# A minibinder against a Rhizobium response regulator

The starting design was a 63-residue minibinder, modelled with two helices and their connecting loop lying against a response regulator from Rhizobium. All structures and outcomes here came from computation, not measurement.

Target sequence: MPRILLIEDDVAQGNGIQALSKARGFAIDWVKTLTDAEHLLPAHNYDVVLLDLVLPDGRGESILRIMSKRSDSTPVIILTAHGGKKEITRLIEAGAHDFLTKPWDGDELFARIHAAIRSRSVSPLPEIYIRGLVIRPAEQLVERDGKPVSLTQREWAVFECLLNRRGHTVRRVMIEDALYEQGSEIESNAMEVYISRIRRKIGRHLIETDRGFGYRLVAE

Starting binder: MRYVFTEDERAFRRGARRFFRINPDPPPPGDTSPKAQLIQEVYEILADIEERAMRRAAEEERR

Structure prediction before any mutation:
Amino acid sequence: MPRILLIEDDVAQGNGIQALSKARGFAIDWVKTLTDAEHLLPAHNYDVVLLDLVLPDGRGESILRIMSKRSDSTPVIILTAHGGKKEITRLIEAGAHDFLTKPWDGDELFARIHAAIRSRSVSPLPEIYIRGLVIRPAEQLVERDGKPVSLTQREWAVFECLLNRRGHTVRRVMIEDALYEQGSEIESNAMEVYISRIRRKIGRHLIETDRGFGYRLVAE
Amino acid sequence: MRYVFTEDERAFRRGARRFFRINPDPPPPGDTSPKAQLIQEVYEILADIEERAMRRAAEEERR
């Protein structure tokens, strides 16, 4: 049974989330203060944390810092009244995984909860379909017309970077950063080599060049 | 092309990859939902960081 930690001081919202969670087969612990959250976090293995930012004993983002110091990678969904760019920037820097703007509905809340749990490799994996490709990102699997496509670890890092922003141009520096995380030294033309190899393997027309800016994987 | 990122900017870029693992699908064209707006804002923040990092690298080369 997946377990939620809810950190929310509003009684009406807390009661609503608790009832919805139980009806959907989730275990839920609900605390109303940062202090109680700090004590409860290490006591259980939570699958997702729902975190309101405004609490009676301080700002909710302190929980993100505590979790970071403890190397706790439990997904955190921020419940926010309205997120401007500065708030989003600060919270993502601090370790937030996702956001849900108030007012929200139960279907949207649980869609984001399930997505967060899936991102931890023990949940059902989403499949992505792009013009004859079937992609299972958590398994790092790609099929073209029903046949497996073999991507190396570095090719996958590049492809995933494009996949996560499909339909949008991914700037050169983001792709190079993904290669850097694989421990590779970045050469001036290394990215172009990987793009060329991926194009050959998945189909040349699926990755578009936005000259002077970067590359784009088609959305559909 | 060269970039110089601050530590906070590197943290945001790591966090954005976590965000996109949960939110992998682009919003449909014309989608104005809060989810679509959130995804668009994360893209814009990344673009701003990249622009600053590029500008910072150019300034270092002139020193």

From the binder's first helix, Phe12, Arg18, Phe19 and Ile22 covered a target surface that included Thr89, Ile92, His97, Phe99 and Ala116. In the loop, Asn23 hydrogen-bonded to target Asp98 and Arg112. The second helix lay between target Lys85 and Ile88 on one side and Arg171 and Val173 on the other. Each round was compared with the parent, meaning the best design up to that point.

## 1. p.Glu41Leu

The predicted effect of p.Glu41Leu on affinity was beneficial. In the second helix, Glu41 had rested on target Ile88, whereas leucine touched both Ile88 and Lys85. A nonpolar side chain probably suited the isoleucine and the lysine's hydrocarbon stem better. Target Lys85 also switched its salt bridge from binder Glu44 to Asp48. This variant became the parent.

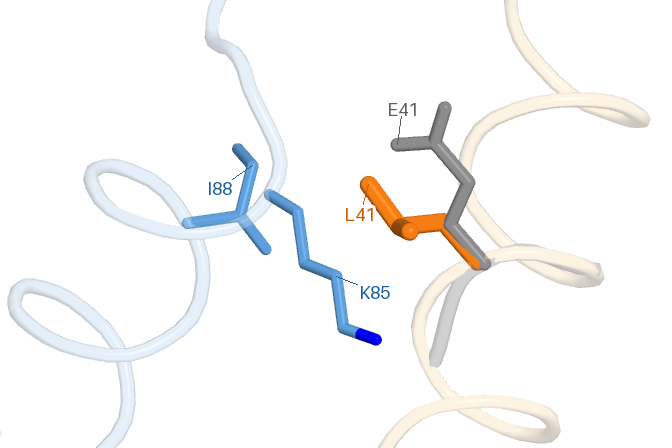
The p.Glu41Leu replacement, with the old side chain gray, the new one orange, and target Lys85 and Ile88 blue. Here and below, any dashes link polar atoms that lie close in one sampled model; the text follows the consensus of the predictions, so the two can differ.

## 2. p.Arg21Phe + p.Ile22Asn + p.Val42Met

Introducing p.Arg21Phe + p.Ile22Asn + p.Val42Met greatly decreased predicted affinity. Asn22 formed hydrogen bonds but gave up isoleucine's packing against target His97, Asp98, Ala115 and Ala116. Phe21 lost a hydrogen bond to the backbone of target Ser119, while Met42 still touched Ile92. The lost packing was a plausible cause, though not an isolated one.

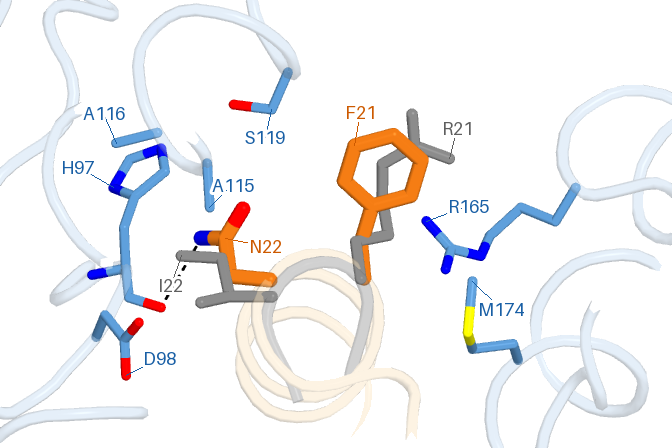
Binder p.Arg21Phe + p.Ile22Asn, with target His97, Asp98, Ala115, Ala116 and Ser119.

## 3. p.Leu41Glu + p.Asp48Glu + p.Glu60Ala

With p.Leu41Glu + p.Asp48Glu + p.Glu60Ala applied, binding was expected to weaken. The binder shifted, although Glu48 kept the salt bridge to target Lys85, and position 60 made no lasting contact before or after. Returning a charge beside target Ile88 probably undid the gain of round 1, despite added salt bridges elsewhere.

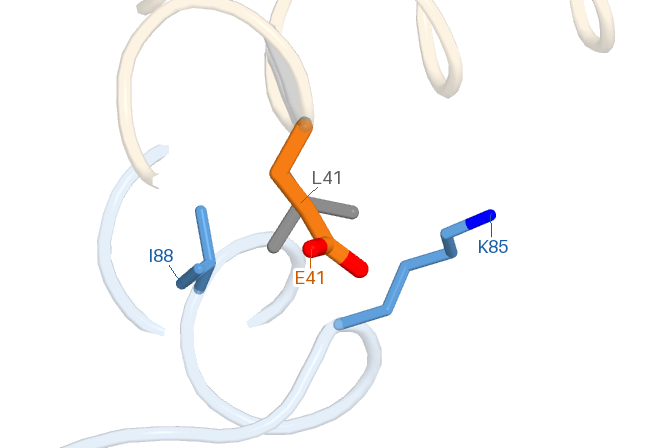
Binder p.Leu41Glu beside target Lys85 and Ile88.

## 4. p.Ala11Asn + p.Asn23Met + p.Leu41Arg

For p.Ala11Asn + p.Asn23Met + p.Leu41Arg, the computed verdict was a severely impaired binder. No reliable pose emerged, leaving only the parent's contacts as clues. Ala11 had touched target Glu93, methionine could not reproduce the hydrogen bonds of Asn23, and arginine put a charge where leucine had met target Ile88.

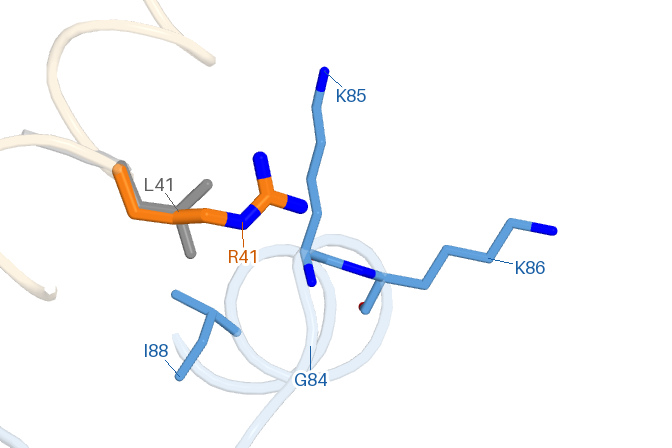
Binder p.Leu41Arg overlaid on the parent's pose, near target Lys85 and Ile88.

## 5. p.Arg18Val

The binder with p.Arg18Val was predicted to bind less avidly than the parent. From the first helix, Arg18 had hydrogen-bonded to the backbone of target Ile92 and lain against Gly95 and His97. Valine kept only the His97 contact, suggesting that this site rewarded arginine's reach and its ability to donate hydrogen bonds.

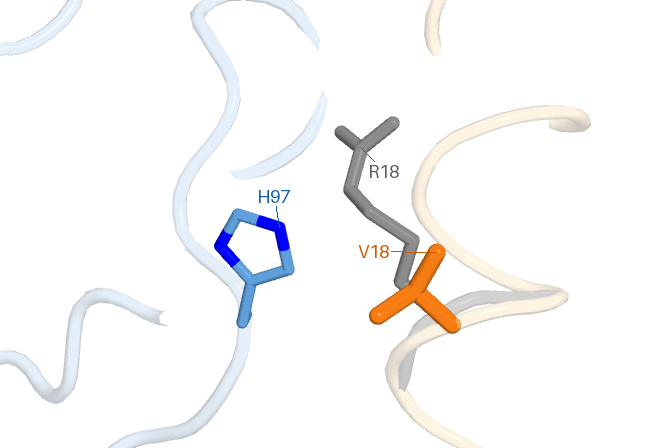
Binder p.Arg18Val beside target His97.

## 6. p.Ile22Phe + p.Pro29Glu + p.Leu41Glu

Much weaker binding was computed for p.Ile22Phe + p.Pro29Glu + p.Leu41Glu. The variant could not be placed with confidence. Phenylalanine may have been too bulky for the space by target Ala115 and Ala116, and Glu41 again reversed round 1. Pro29, in the loop, had made no stable target contact.

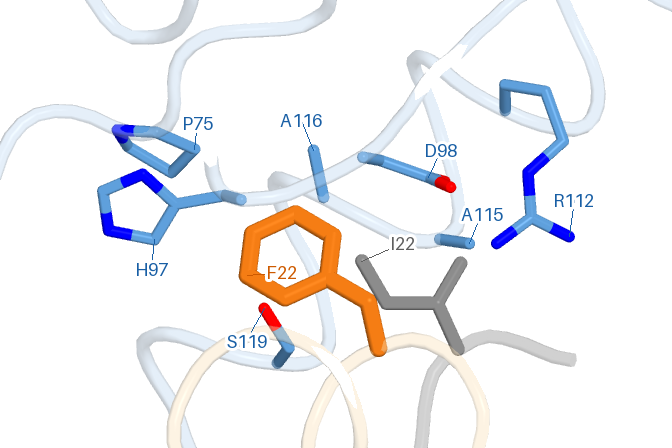
Binder p.Ile22Phe among target His97, Asp98, Ala115 and Ala116.

## 7. p.Arg18His + p.Phe19Gln + p.Val42Ile

The modelled effect of p.Arg18His + p.Phe19Gln + p.Val42Ile on affinity was strongly detrimental. The binding geometry was uncertain. Histidine probably lacked the reach to the backbone of target Ile92, and glutamine removed the aromatic ring that had met target Phe99. Any effect of enlarging Val42, also beside Ile92, could not be separated.

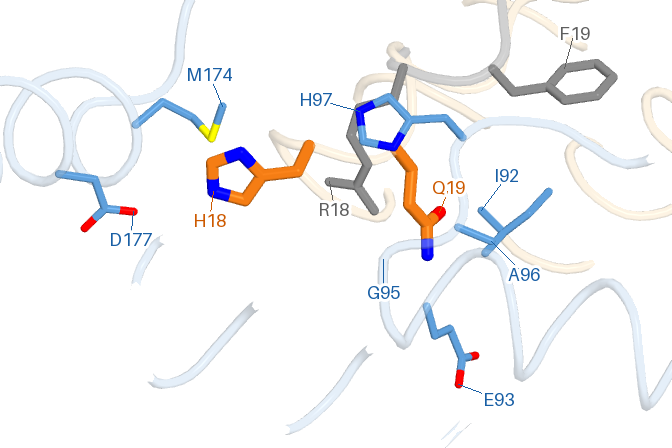
Binder p.Arg18His + p.Phe19Gln overlaid on the parent's pose, with target Ile92, Gly95 and His97.

## 8. p.Ala11Arg + p.Ile22Gln

Introducing p.Ala11Arg + p.Ile22Gln sharply lowered predicted affinity. Arg11 still touched target Glu93. Gln22 gained hydrogen bonds but no longer packed against target Ala115 and Ala116, and neighbouring Asn23 lost its bond to target Arg112. As in round 2, polar contacts seemed a poor exchange for isoleucine's nonpolar fit.

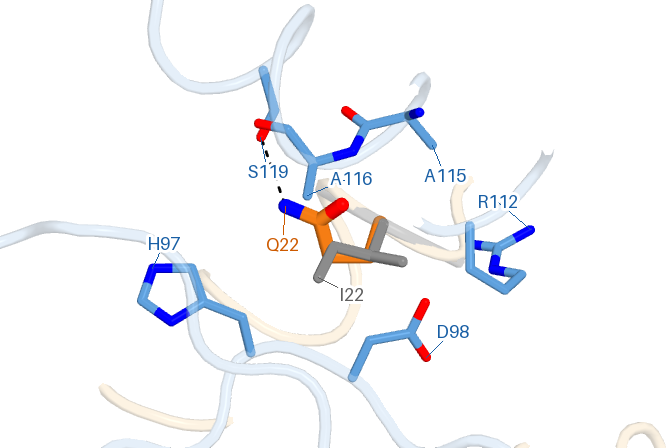
Binder p.Ile22Gln with target His97, Asp98, Arg112, Ala115, Ala116 and Ser119.

## 9. p.Phe19Asn + p.Arg21Ser + p.Leu41Tyr

When p.Phe19Asn + p.Arg21Ser + p.Leu41Tyr was applied, binding was expected to weaken greatly. No dependable complex was obtained. The replaced residues had touched target Phe99, Ser119 and the Lys85–Ile88 patch, respectively. Losing the Phe19 ring may have mattered, as may the shorter Ser21 or bulkier Tyr41.

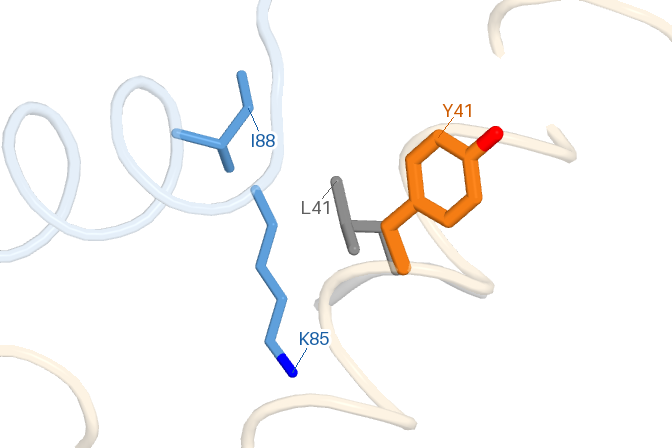
Binder p.Leu41Tyr overlaid on the parent's pose, by target Lys85 and Ile88.

## 10. p.Phe19Lys + p.Ile22Asn + p.Leu38Tyr

The predicted verdict on p.Phe19Lys + p.Ile22Asn + p.Leu38Tyr was a much poorer binder. Its placement was unresolved. All three original side chains had lain against the target stretch from His97 to Phe99, so adding charge, polarity and bulk together probably disrupted that packing.

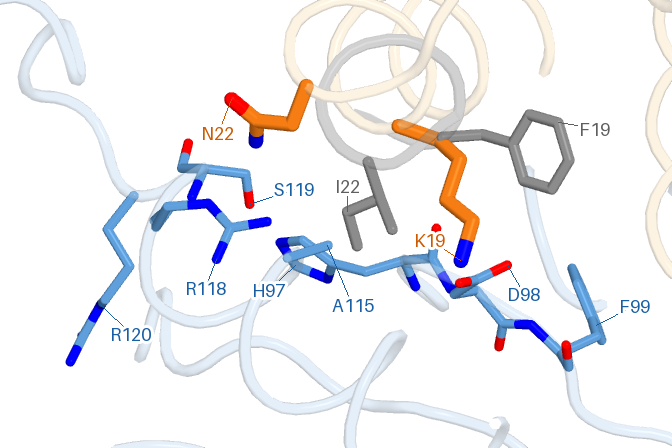
Binder p.Phe19Lys + p.Ile22Asn overlaid on the parent's pose, with target His97, Asp98, Phe99 and Ala115.

## 11. p.Arg18Met + p.Phe19Ile

The binder with p.Arg18Met + p.Phe19Ile was expected to bind far less avidly than the parent. Met18 touched target His97 but lacked the hydrogen bond to Ile92. Ile19 met target Ile92 and Phe99, while the binder shifted and Val42 lost contact with Ile92. Nonpolar character alone appeared insufficient for this pair of positions.

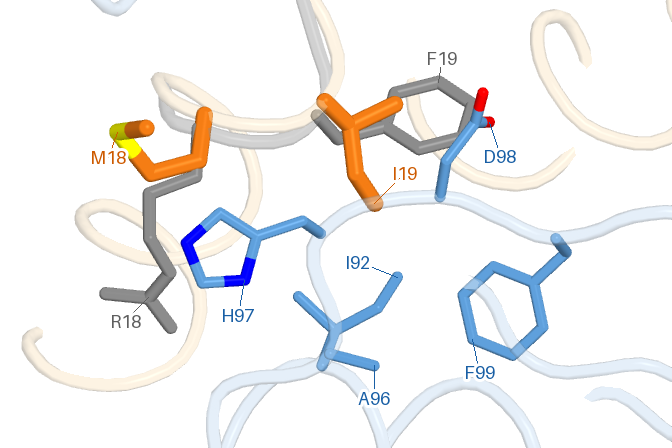
Binder p.Arg18Met + p.Phe19Ile with target Ile92, His97 and Phe99.

## 12. p.Asn23Lys

Far weaker binding was computed for p.Asn23Lys. This single loop replacement left no trustworthy pose. Asparagine's amide, which both donates and accepts hydrogen bonds, had linked target Asp98 and Arg112. The longer lysine side chain could only donate, and Arg112 may have repelled its positive charge.

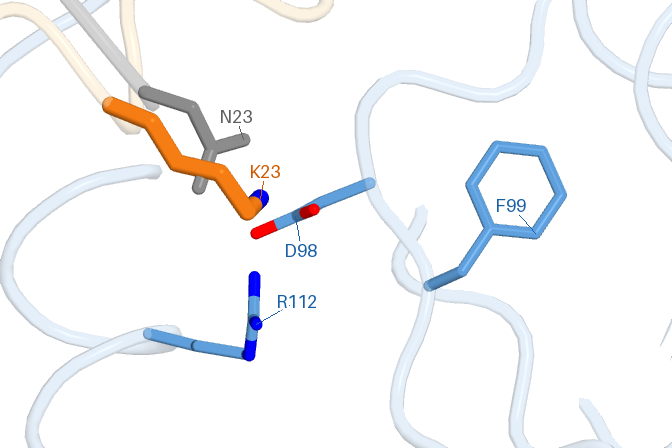
Binder p.Asn23Lys overlaid on the parent's pose, near target Asp98, Phe99 and Arg112.

## 13. p.Phe12Tyr + p.Arg17Met + p.Arg18Leu

The predicted effect of p.Phe12Tyr + p.Arg17Met + p.Arg18Leu on affinity was highly detrimental. No convincing arrangement was found. Tyrosine added a hydroxyl where Phe12 had nestled against target Thr89, Ile92 and Glu93, and Leu18 could not supply arginine's hydrogen bond. Either might have contributed, whereas Arg17 had only grazed target Arg165.

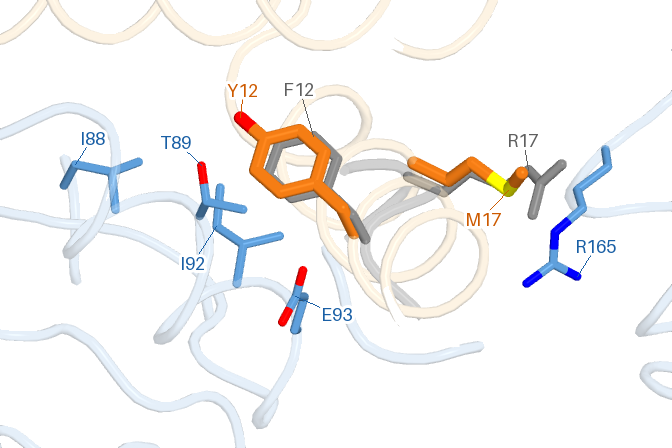
Binder p.Phe12Tyr + p.Arg17Met overlaid on the parent's pose, with target Thr89, Ile92, Glu93 and Arg165.

## 14. p.Lys35His + p.Leu38Ile

Introducing p.Lys35His + p.Leu38Ile increased predicted affinity. Early in the second helix, Lys35 had rested against the like-charged target Arg112. Histidine kept that contact and hydrogen-bonded to Asp98 and Arg112, while Ile38 retained leucine's contacts with target Ile88 and Phe99. A largely neutral ring plausibly suited this charged site better, although neither replacement was tested alone. Both were carried forward.

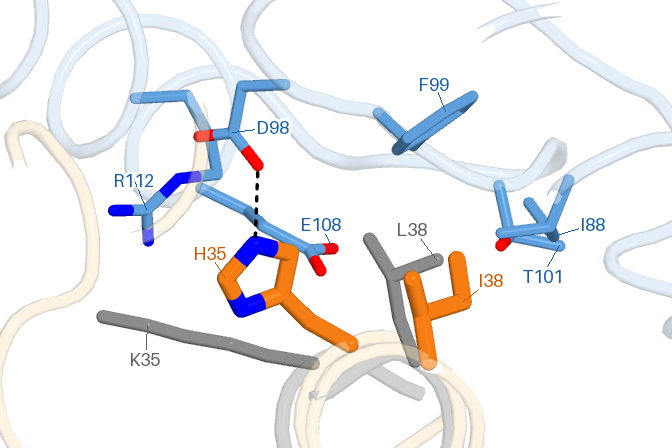
Binder p.Lys35His + p.Leu38Ile with target Ile88, Asp98, Phe99 and Arg112.

## 15. p.Asp8Glu

With p.Asp8Glu applied, binding was expected to remain about the same. In the first helix, Asp8 had sat near the similarly negative target Glu93. Glutamate preserved the charge and only brushed that residue, which may explain the lack of effect. The parent was retained.

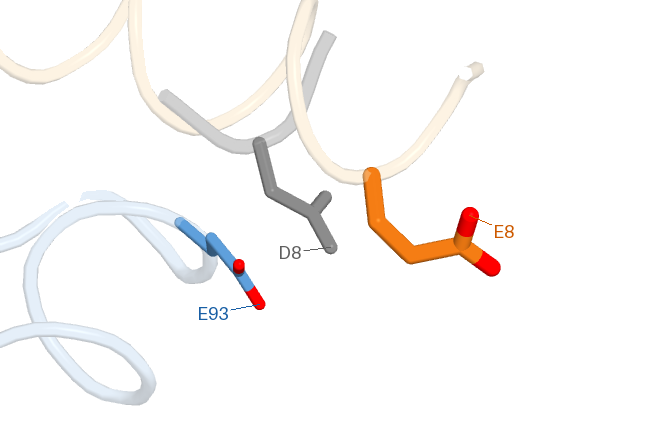
Binder p.Asp8Glu near target Glu93.

## 16. p.Asp25Leu + p.Glu50Leu + p.Met54Arg

For p.Asp25Leu + p.Glu50Leu + p.Met54Arg, the computed verdict was an improved binder. None of these positions had held a steady contact in the parent. Leu25 in the loop now lay against target Arg165 and His168. In the second helix, Leu50 met target Val173, Glu176, Asp177 and Tyr180, and Arg54 formed a salt bridge with Glu176. The broader interface probably explained the joint gain, and all three were kept.

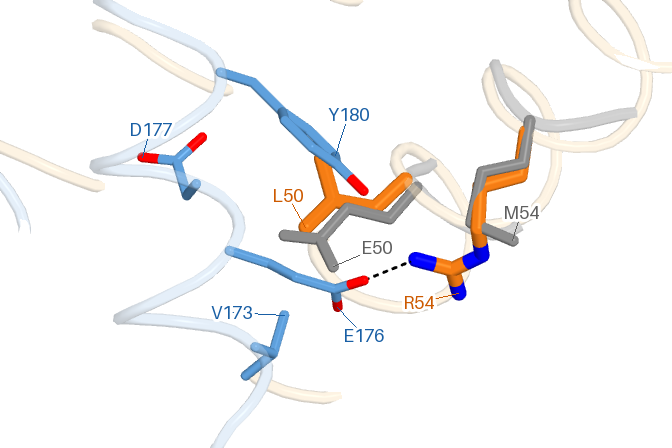
Binder p.Glu50Leu + p.Met54Arg with target Val173, Glu176, Asp177 and Tyr180.

## The final design and what the target favored

The best design came from round 16 and was predicted to bind far better than the start. It carried p.Asp25Leu + p.Lys35His + p.Leu38Ile + p.Glu41Leu + p.Glu50Leu + p.Met54Arg.

Final binder: MRYVFTEDERAFRRGARRFFRINPLPPPPGDTSPHAQIIQLVYEILADILERARRRAAEEERR

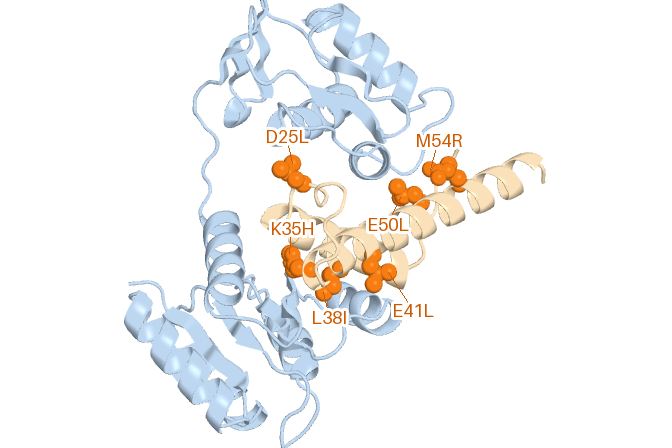
The final complex, with the target pale blue, the binder pale orange, and side chains differing from the start as orange spheres.

Single replacements gave the clearest guidance. The predictions favored a neutral amide at binder position 23 for target Asp98 and Arg112, a long hydrogen-bond donor at 18 for the Ile92 backbone, and leucine over glutamate at 41 beside Ile88.

Combined replacements suggested keeping Phe12 against target Ile92, Phe19 against Phe99, and Ile22 against Ala115 and Ala116. They also favored His35 with a nonpolar Ile38 around target Asp98 and Phe99, and extending the interface with leucines at 25 and 50 and a positive residue at 54 facing target Glu176.

The predictions argued against lysine at binder position 23, a short nonpolar residue at 18, and charge at 41. With less certainty about individual causes, they also disfavored removing the aromatic ring at 19 and placing polar or bulky side chains at 22.